# Design review: an antibody Fv against a Halanaerobium Se/S carrier-like protein

The starting design is an antibody Fv whose heavy and light loops sit across a helix and the neighboring strands and loops of its target, a putative Se/S carrier protein-like domain-containing protein from Halanaerobium. All structures and outcomes here are computed predictions, not laboratory measurements.

Target: METYNLIFTFYSTHLALEFENVLKANQIDVNIIPVPRQISSSCGLSGKIKLQDLEQVKKLAAENKIEYEDIYQVKDQDFKKISN

Starting design: VH: QVQLVQSGAEVKKPGSSVKVSCKASGGTFNNYIISWVRQAPGQGLEYLGYIAIKHGITNYNEKFKGRVTITADKSTSTAYMELSSLRSEDTAVYYCARYDVSKKEEGGGMDVWGQGTMVTVSS VL: DVVMTQSPLSLPVTLGQPASISCRSSQSLVRGKGYTYLNWFQQRPGQSPRRLIYKGSNRASGVPDRFSGSGSGTDFTLKISRVEAEDVGVYYCMQYLKVPYTFGQGTKLEIK

Predicted complex (target, then binder):
Amino acid sequence: METYNLIFTFYSTHLALEFENVLKANQIDVNIIPVPRQISSSCGLSGKIKLQDLEQVKKLAAENKIEYEDIYQVKDQDFKKISN
Amino acid sequence: QVQLVQSGAEVKKPGSSVKVSCKASGGTFNNYIISWVRQAPGQGLEYLGYIAIKHGITNYNEKFKGRVTITADKSTSTAYMELSSLRSEDTAVYYCARYDVSKKEEGGGMDVWGQGTMVTVSS
Amino acid sequence: DVVMTQSPLSLPVTLGQPASISCRSSQSLVRGKGYTYLNWFQQRPGQSPRRLIYKGSNRASGVPDRFSGSGSGTDFTLKISRVEAEDVGVYYCMQYLKVPYTFGQGTKLEIK
């Protein structure tokens, strides 16, 4: 059940939906959800991805193909912002 | 050509509800974020919230929490805004506006607006 | 909430002369790789708003080149190089960085 470990936040809804489109085009599993209430974010959409895909997602961002605000790691009921 | 056509004017009593529709044509509704904005007579614009059609995810202005519900019907390409527990200060023109996420270069959103729906709340 | 403050609120302009409208945000609207989360809208009397400028400085399709947007951070300006009769209306800036999205109070442009 815990197949998604990371929550990405975004500055805008455009960025969230572009993030989804690009990840899907690169065969990276992503689930767009309402931002969890425990997380502060600029817009109300967030993206869940698996921890194993983090490095590939960061590579896409470094290549200016996507843009995100913050990354949170989900463990049980806690959200921990991770550097990046 | 992309068009948003809204339902007609409504006169309501305090305490009732109103549901305004916004029908999209000429584009791919699933790619839209539909925003709702209102304008009281002689006043400025006020943002109510949005719905991201593809995912059904909504976000509401906290000022209206509990009174605004935004929904959509993909089969009819129609978004809806319902405002409950109406008060006289809810008298306004209600607009829908779209953001088409496939238009990456235009990024700002709200590039197509509906014609507006006048909602009058009076006793 | 991000507060958007416009000035002036009333702007009488002689036909053919330039007009300038200021918009200030309570926090920076620039994020990431320089994206500016600021739109300008025009609302002619009796009509729906129409987007003029997106991303702070980009002219929307079909908008005459006498309209231009500039600014960065917290201070933004809409300019009309030569005001025409059809430019009468109310102009709004809007931030779309942080929910709830917010508008300035509006600037009413009139010919005189």

Numbering is sequential along each chain. Heavy Ile33, Tyr50, Tyr99, Val101 and Lys104 cover target Thr13, His14 and Leu17 on the helix. Heavy Lys54 and His55 engage target Glu20, while heavy Ile57 rests on the strands. Light Arg31, Tyr37 and Leu97 surround target Tyr11, light Lys33 reaches target Asn64 and Glu67, and light Val99 pairs its backbone with that of target Ser42.

## 1. Heavy Gly108Tyr + light Val99Ile

This mutant is predicted to associate with the target about as readily as the starting design, which remains the running best. Heavy Tyr108 hydrogen-bonds to target Thr13, where glycine has no lasting contact. Light Ile99 packs against target Ser42 and Cys43 but lacks valine's backbone hydrogen bond. Gains and losses may cancel.

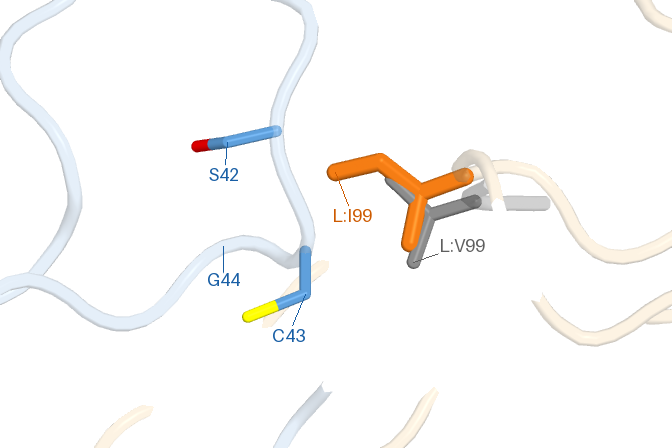
Light Val99Ile, with the old side chain in gray, the new one in orange, and target Ser42, Cys43 and Gly44 in blue. Here and below, any dashes link polar atoms that lie close in one sampled model; the description keeps to bonds found in a majority of the models.

## 2. Light Gly32Pro + light Lys33Asn

Following these substitutions, the modelled complex shows impaired binding. Light Lys33 lies against target Asn64 and bonds through its backbone to Glu67, whereas asparagine only grazes target Leu15 and Glu67. Proline adds little contact, and light Tyr37 leaves target Ser12. Either shorter reach or a stiffer loop could be responsible.

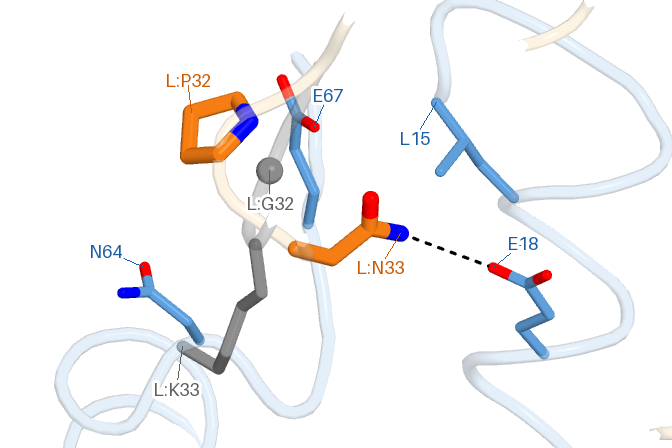
Light Gly32Pro + light Lys33Asn near target Leu15, Glu18, Asn64 and Glu67, with the old binder overlaid on the new pose.

## 3. Heavy Tyr99Phe + light Gly32Tyr

This mutant is expected to bind less tightly than the running best. Heavy Phe99 keeps a ring against target His14 but, lacking the hydroxyl, loses the hydrogen bond to it. Light Tyr32 adds bulk yet only brushes target Glu67. The missing bond is a plausible cost, as is the loss of a flexible glycine.

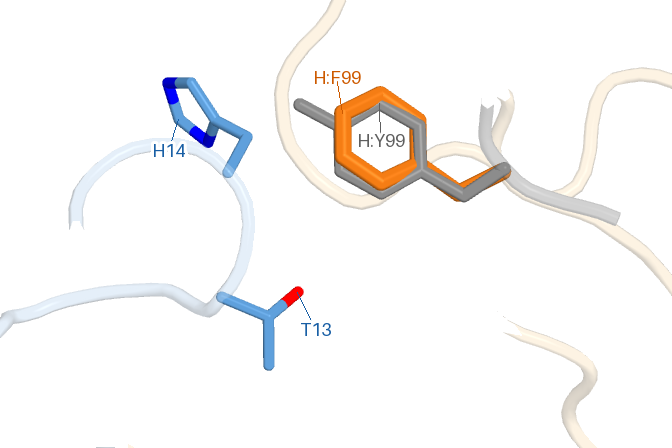
Heavy Tyr99Phe beside target Thr13 and His14.

## 4. Heavy Ile57Phe + light Val99Leu

The mutant's predicted affinity decreases. Heavy Ile57 fits against target Ile32, Ile33, Pro34 and Leu45, of which phenylalanine retains only Leu45. Light Leu99 loses the backbone bond to target Ser42. The binder shifts, bringing heavy Tyr99 to target Glu18 and taking light Tyr37 off target Tyr11. Both substitutions remove a beta-branched side chain, so shape may matter more than hydrophobicity alone.

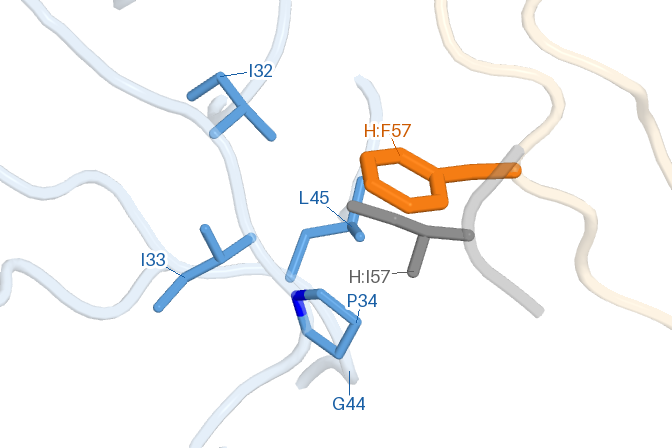
Heavy Ile57Phe with target Ile32, Ile33, Pro34, Gly44 and Leu45.

## 5. Heavy Lys104His + light Lys98Tyr

For this mutant, computed affinity declines. Heavy Lys104 lies along target His14, while the shorter histidine merely skims target Glu18. Light Tyr98 makes fuller contact with target Ser42 than lysine does, apparently without compensating. Both substitutions also remove positive charge, which may contribute.

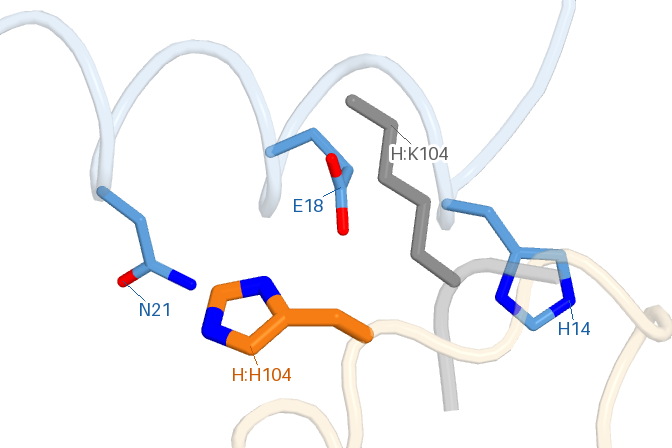
Heavy Lys104His near target His14, Glu18 and Asn21.

## 6. Heavy Lys54Tyr + light Gly32Pro

The predicted effect on binding is unfavorable. Replacing heavy Lys54 relieves a close approach to the like-charged target Lys24 but sacrifices the salt bridge to Glu20. Heavy Ile33 also loses its packing with target Leu17, as does heavy Tyr50 with target Thr13. The salt bridge may outweigh the repulsion, although light Pro32, shared with mutant 2, could carry its own cost.

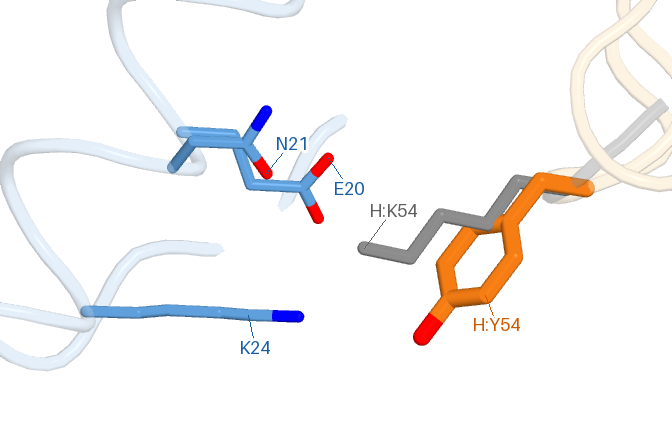
Heavy Lys54Tyr with target Glu20, Asn21 and Lys24.

## 7. Light Tyr37Ala + light Tyr96Arg

This mutant is predicted to associate far less readily than the running best. Light Tyr37 ordinarily rests on target Tyr11 and Ser12, while light Tyr96 hardly reaches Tyr11. The mutant cannot be placed reliably, so its contacts are unknown. Removing the ring at light 37 may leave a gap, but the arginine's share cannot be separated.

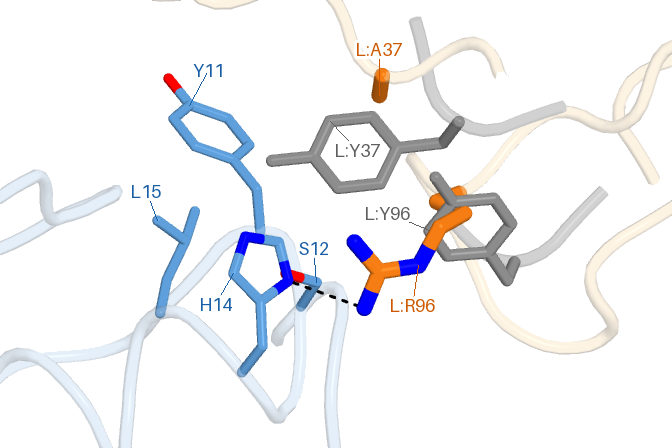
Light Tyr37Ala + light Tyr96Arg with target Tyr11, Ser12, His14 and Leu15.

## 8. Light Tyr96Leu + light Val99Ile

Following these substitutions, the modelled complex shows improved binding, and both enter the running best. Light Ile99 keeps the backbone bond to target Ser42 and, with its extra carbon, packs against Cys43. Light Leu96 remains marginal to target Tyr11. Having the bond and the packing together may help, but mutant 1 includes the same isoleucine without a gain, so the leucine may matter too.

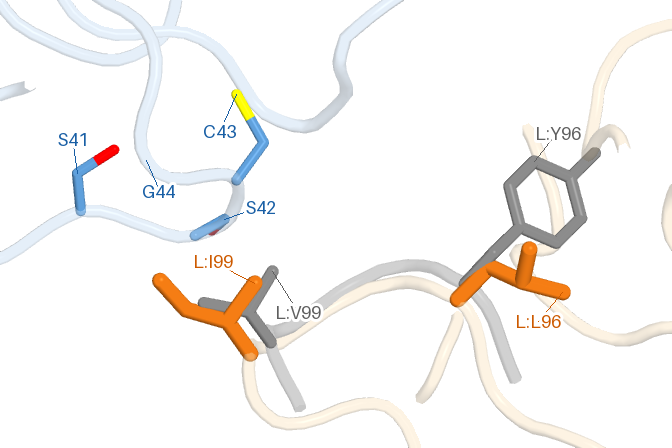
Light Tyr96Leu + light Val99Ile with target Ser41, Ser42, Cys43 and Gly44.

## 9. Heavy Ile57His + light Ile99Pro

The mutant's predicted affinity decreases sharply. Polar heavy His57 leaves most of the hydrophobic strand patch and hydrogen-bonds to target Thr13. Light Pro99, which has no backbone amide hydrogen, loses the bond to target Ser42 and the packing against Cys43. The binder moves, and heavy Tyr99 bonds to target Glu18 instead of His14. Both substitutions probably disturb anchor points.

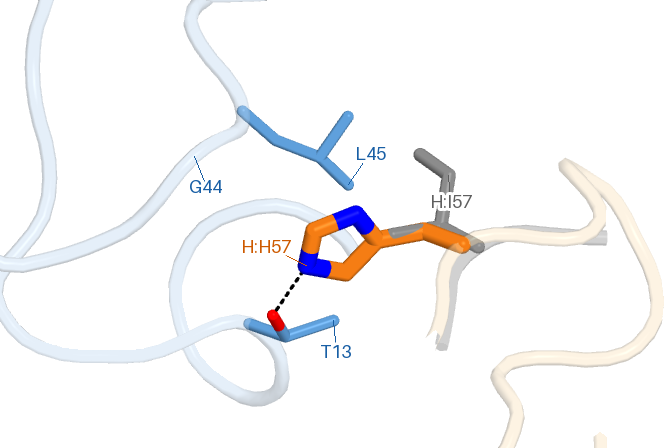
Heavy Ile57His near target Thr13, Gly44 and Leu45, with the old binder overlaid on the new pose.

## 10. Heavy Ile33Val + heavy Tyr99Asp

For this mutant, computed affinity declines. Heavy Val33 still covers target Thr13, but heavy Asp99 supplies neither tyrosine's packing against target His14 nor its hydrogen bond. Heavy Val101 gains contact with that histidine, while light Leu97 leaves target Tyr11. Together with mutant 3, this suggests that heavy 99 benefits from both ring and hydroxyl.

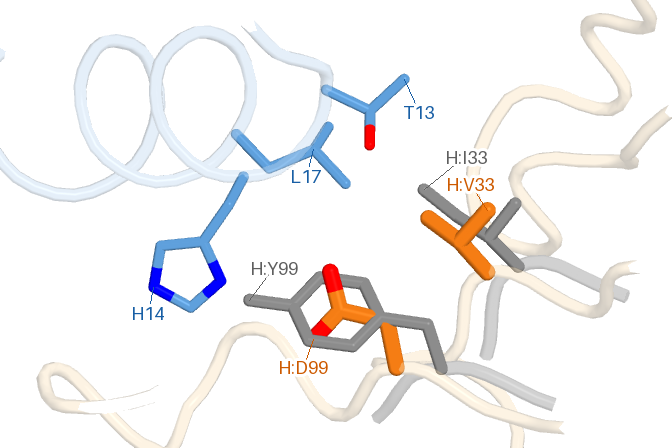
Heavy Ile33Val + heavy Tyr99Asp beside target Thr13, His14 and Leu17.

## 11. Heavy Asn59His + light Lys98Asp

The predicted effect on binding is unfavorable. Heavy 59 loses only a faint contact with target Gly44. Light Lys98 hydrogen-bonds to target Ser40 in the running best, and aspartate bonds to Ser42 instead. This exchange does not readily explain the decline, though the charge reversal might.

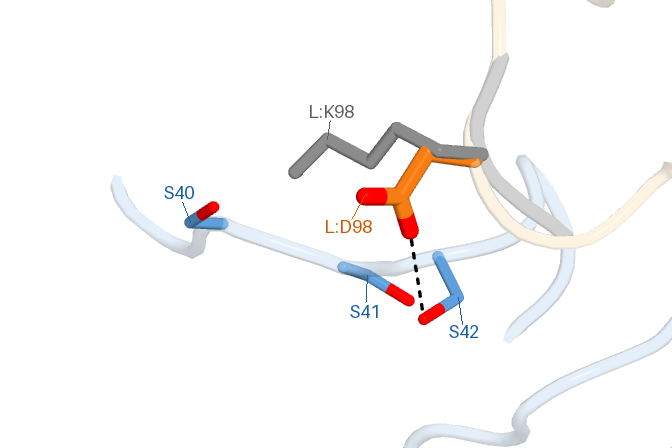
Light Lys98Asp beside target Ser40, Ser41 and Ser42.

## 12. Heavy His55Met + light Leu97Tyr

This mutant is predicted to associate far less readily than the running best. Heavy His55 normally hydrogen-bonds to target Glu20 and leans on Ile32, while light Leu97 meets target Tyr11. No dependable pose emerges for the mutant. Methionine cannot reproduce that hydrogen bond and tyrosine may crowd its site, but neither explanation can be checked against new contacts.

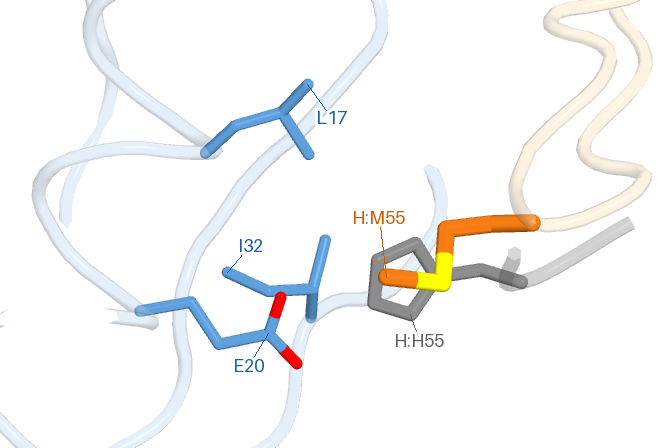
Heavy His55Met with target Leu17, Glu20 and Ile32.

## 13. Heavy Lys104Arg + light Lys33Asn

Following these substitutions, the modelled complex shows severely impaired binding. Heavy Arg104 preserves the charge but scarcely meets target His14. Light Asn33 gives up the hydrogen bonds to target Asn64 and Glu67 and settles on Tyr11, which loses contact with light Leu97. As in mutant 2, lysine's reach at light 33 appears useful, though the arginine may also hurt.

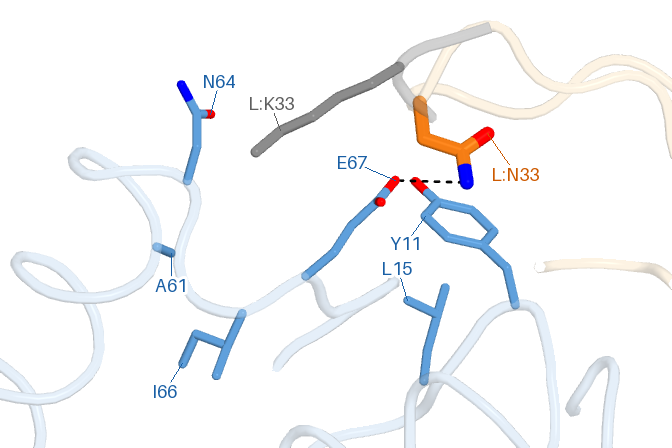
Light Lys33Asn with target Tyr11, Leu15, Ala61, Asn64, Ile66 and Glu67.

## 14. Heavy Lys54Thr + light Lys98Ser

This mutant is expected to bind much less tightly than the running best. Heavy Thr54 loses the salt bridge to target Glu20, and light Ser98 loses the hydrogen bond to target Ser40. Target Cys43 also loses its bond with heavy Tyr50 and its packing with light Ile99. New contacts from light Gly32 to target Glu67 and light Tyr37 to target Leu15 apparently cannot replace the long, charged side chains.

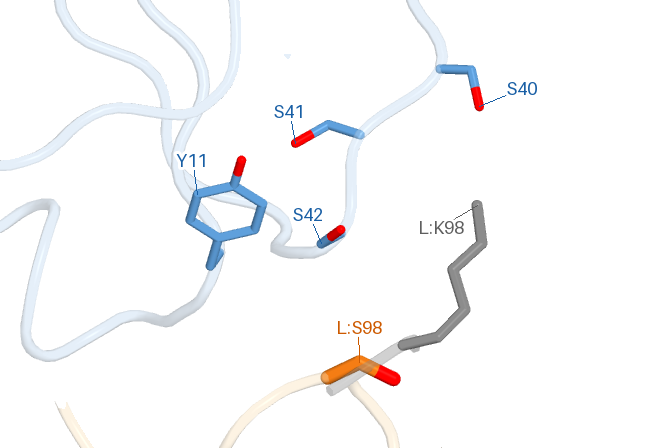
Light Lys98Ser with target Tyr11, Ser40, Ser41 and Ser42.

## 15. Light Tyr35Asn + light Leu96Lys

The mutant's predicted affinity increases, and it becomes the running best. Before and after, light 35 only skims target Glu67 and light 96 only skims target Tyr11, so direct contacts do not explain the gain. Altered loop shape or electrostatics may be involved.

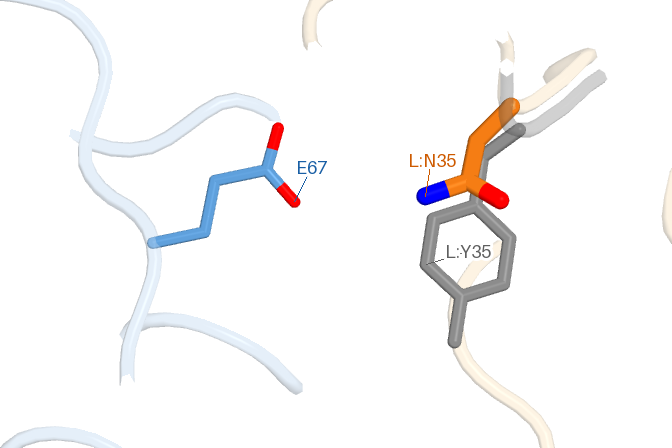
Light Tyr35Asn near target Glu67.

## 16. Heavy Asp100Asn + heavy Glu106Lys

For this mutant, computed affinity improves, and both substitutions carry forward. Heavy 100 has no persistent target contact in either form. Heavy Lys106 keeps glutamate's packing against target His14 but drops its contact with Leu15 and hydrogen bond to Ser12. Meanwhile, the backbone of heavy Gly107 gains a bond to target His14. A less acidic loop may suit a helix bearing target Glu18, though neither substitution can be credited alone.

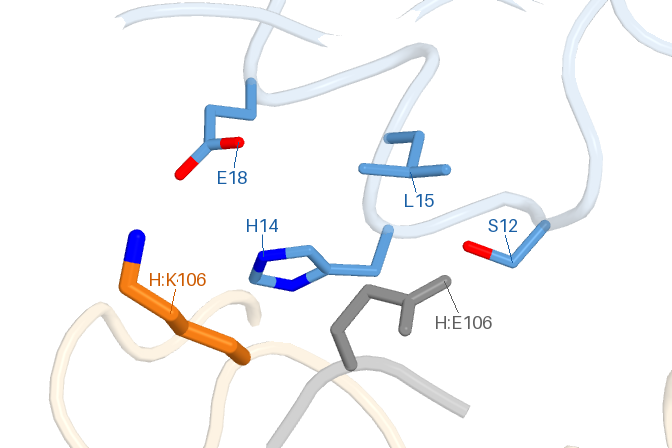
Heavy Glu106Lys with target Ser12, His14, Leu15 and Glu18.

## 17. Heavy Tyr50Leu + light Ile99Lys

The predicted effect on binding is strongly unfavorable. Heavy Leu50 still touches target Thr13 but has no hydroxyl to bond to the Cys43 backbone. Light Lys99 loses the backbone pairing with target Ser42 and the packing against Cys43. The binder repositions, pulling heavy Ile57 from target Ile32 and Ile33 and switching heavy Tyr99's bond from target His14 to Glu18. The grip on this target loop probably helps orient the whole Fv.

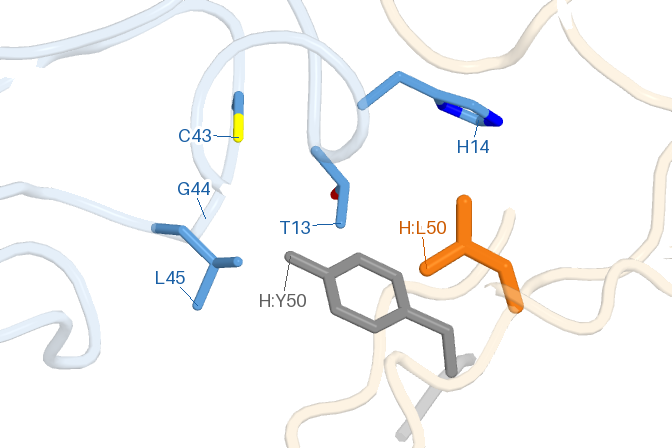
Heavy Tyr50Leu with target Thr13, His14, Cys43, Gly44 and Leu45.

## The overall best and what the target favors

Mutant 16 is the overall best, with a confidently modelled interface and far better predicted binding than the start. It carries heavy Asp100Asn + Glu106Lys and light Tyr35Asn + Tyr96Lys + Val99Ile.

Final design: VH: QVQLVQSGAEVKKPGSSVKVSCKASGGTFNNYIISWVRQAPGQGLEYLGYIAIKHGITNYNEKFKGRVTITADKSTSTAYMELSSLRSEDTAVYYCARYNVSKKEKGGGMDVWGQGTMVTVSS VL: DVVMTQSPLSLPVTLGQPASISCRSSQSLVRGKGNTYLNWFQQRPGQSPRRLIYKGSNRASGVPDRFSGSGSGTDFTLKISRVEAEDVGVYYCMQKLKIPYTFGQGTKLEIK

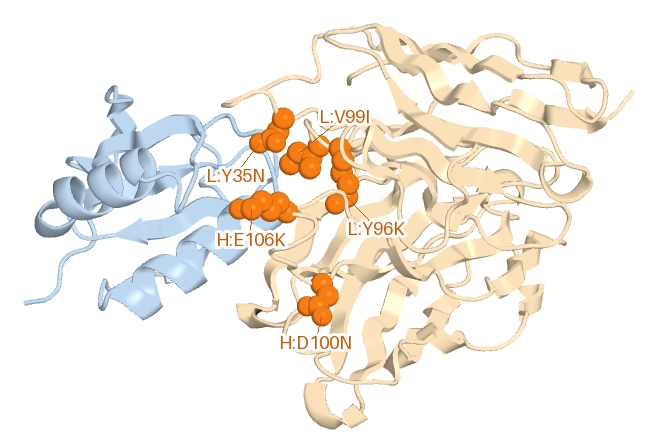
The final complex, with the target in pale blue, the binder in pale orange, and side chains that differ from the start as orange spheres.

Because substitutions come in pairs, preferences at single positions are inferences. Along the helix, the predictions favor tyrosine at heavy 99 and lysine at heavy 104 near target His14, with heavy Lys54 and His55 offering a positive charge and a hydrogen bond to target Glu20. The hydrophobic strand patch suits a branched aliphatic residue, heavy Ile57. The target loop around Ser42 and Cys43 suits the hydroxyl of heavy Tyr50, lysine at light 98 and a beta-branched residue at light 99. Light Tyr37 and Leu97 supply packing around target Tyr11, and light Gly32 and Lys33 supply flexibility and reach toward target Asn64 and Glu67.

The predictions disfavor shortening the lysines, stripping the contacting tyrosines of ring or hydroxyl, putting proline at light 32 or 99, and placing rings at heavy 57 or light 97. They favor keeping these anchors while adjusting their surroundings, with polar side chains replacing the marginal tyrosines at light 35 and 96 and less negative charge in the third heavy-chain binding loop.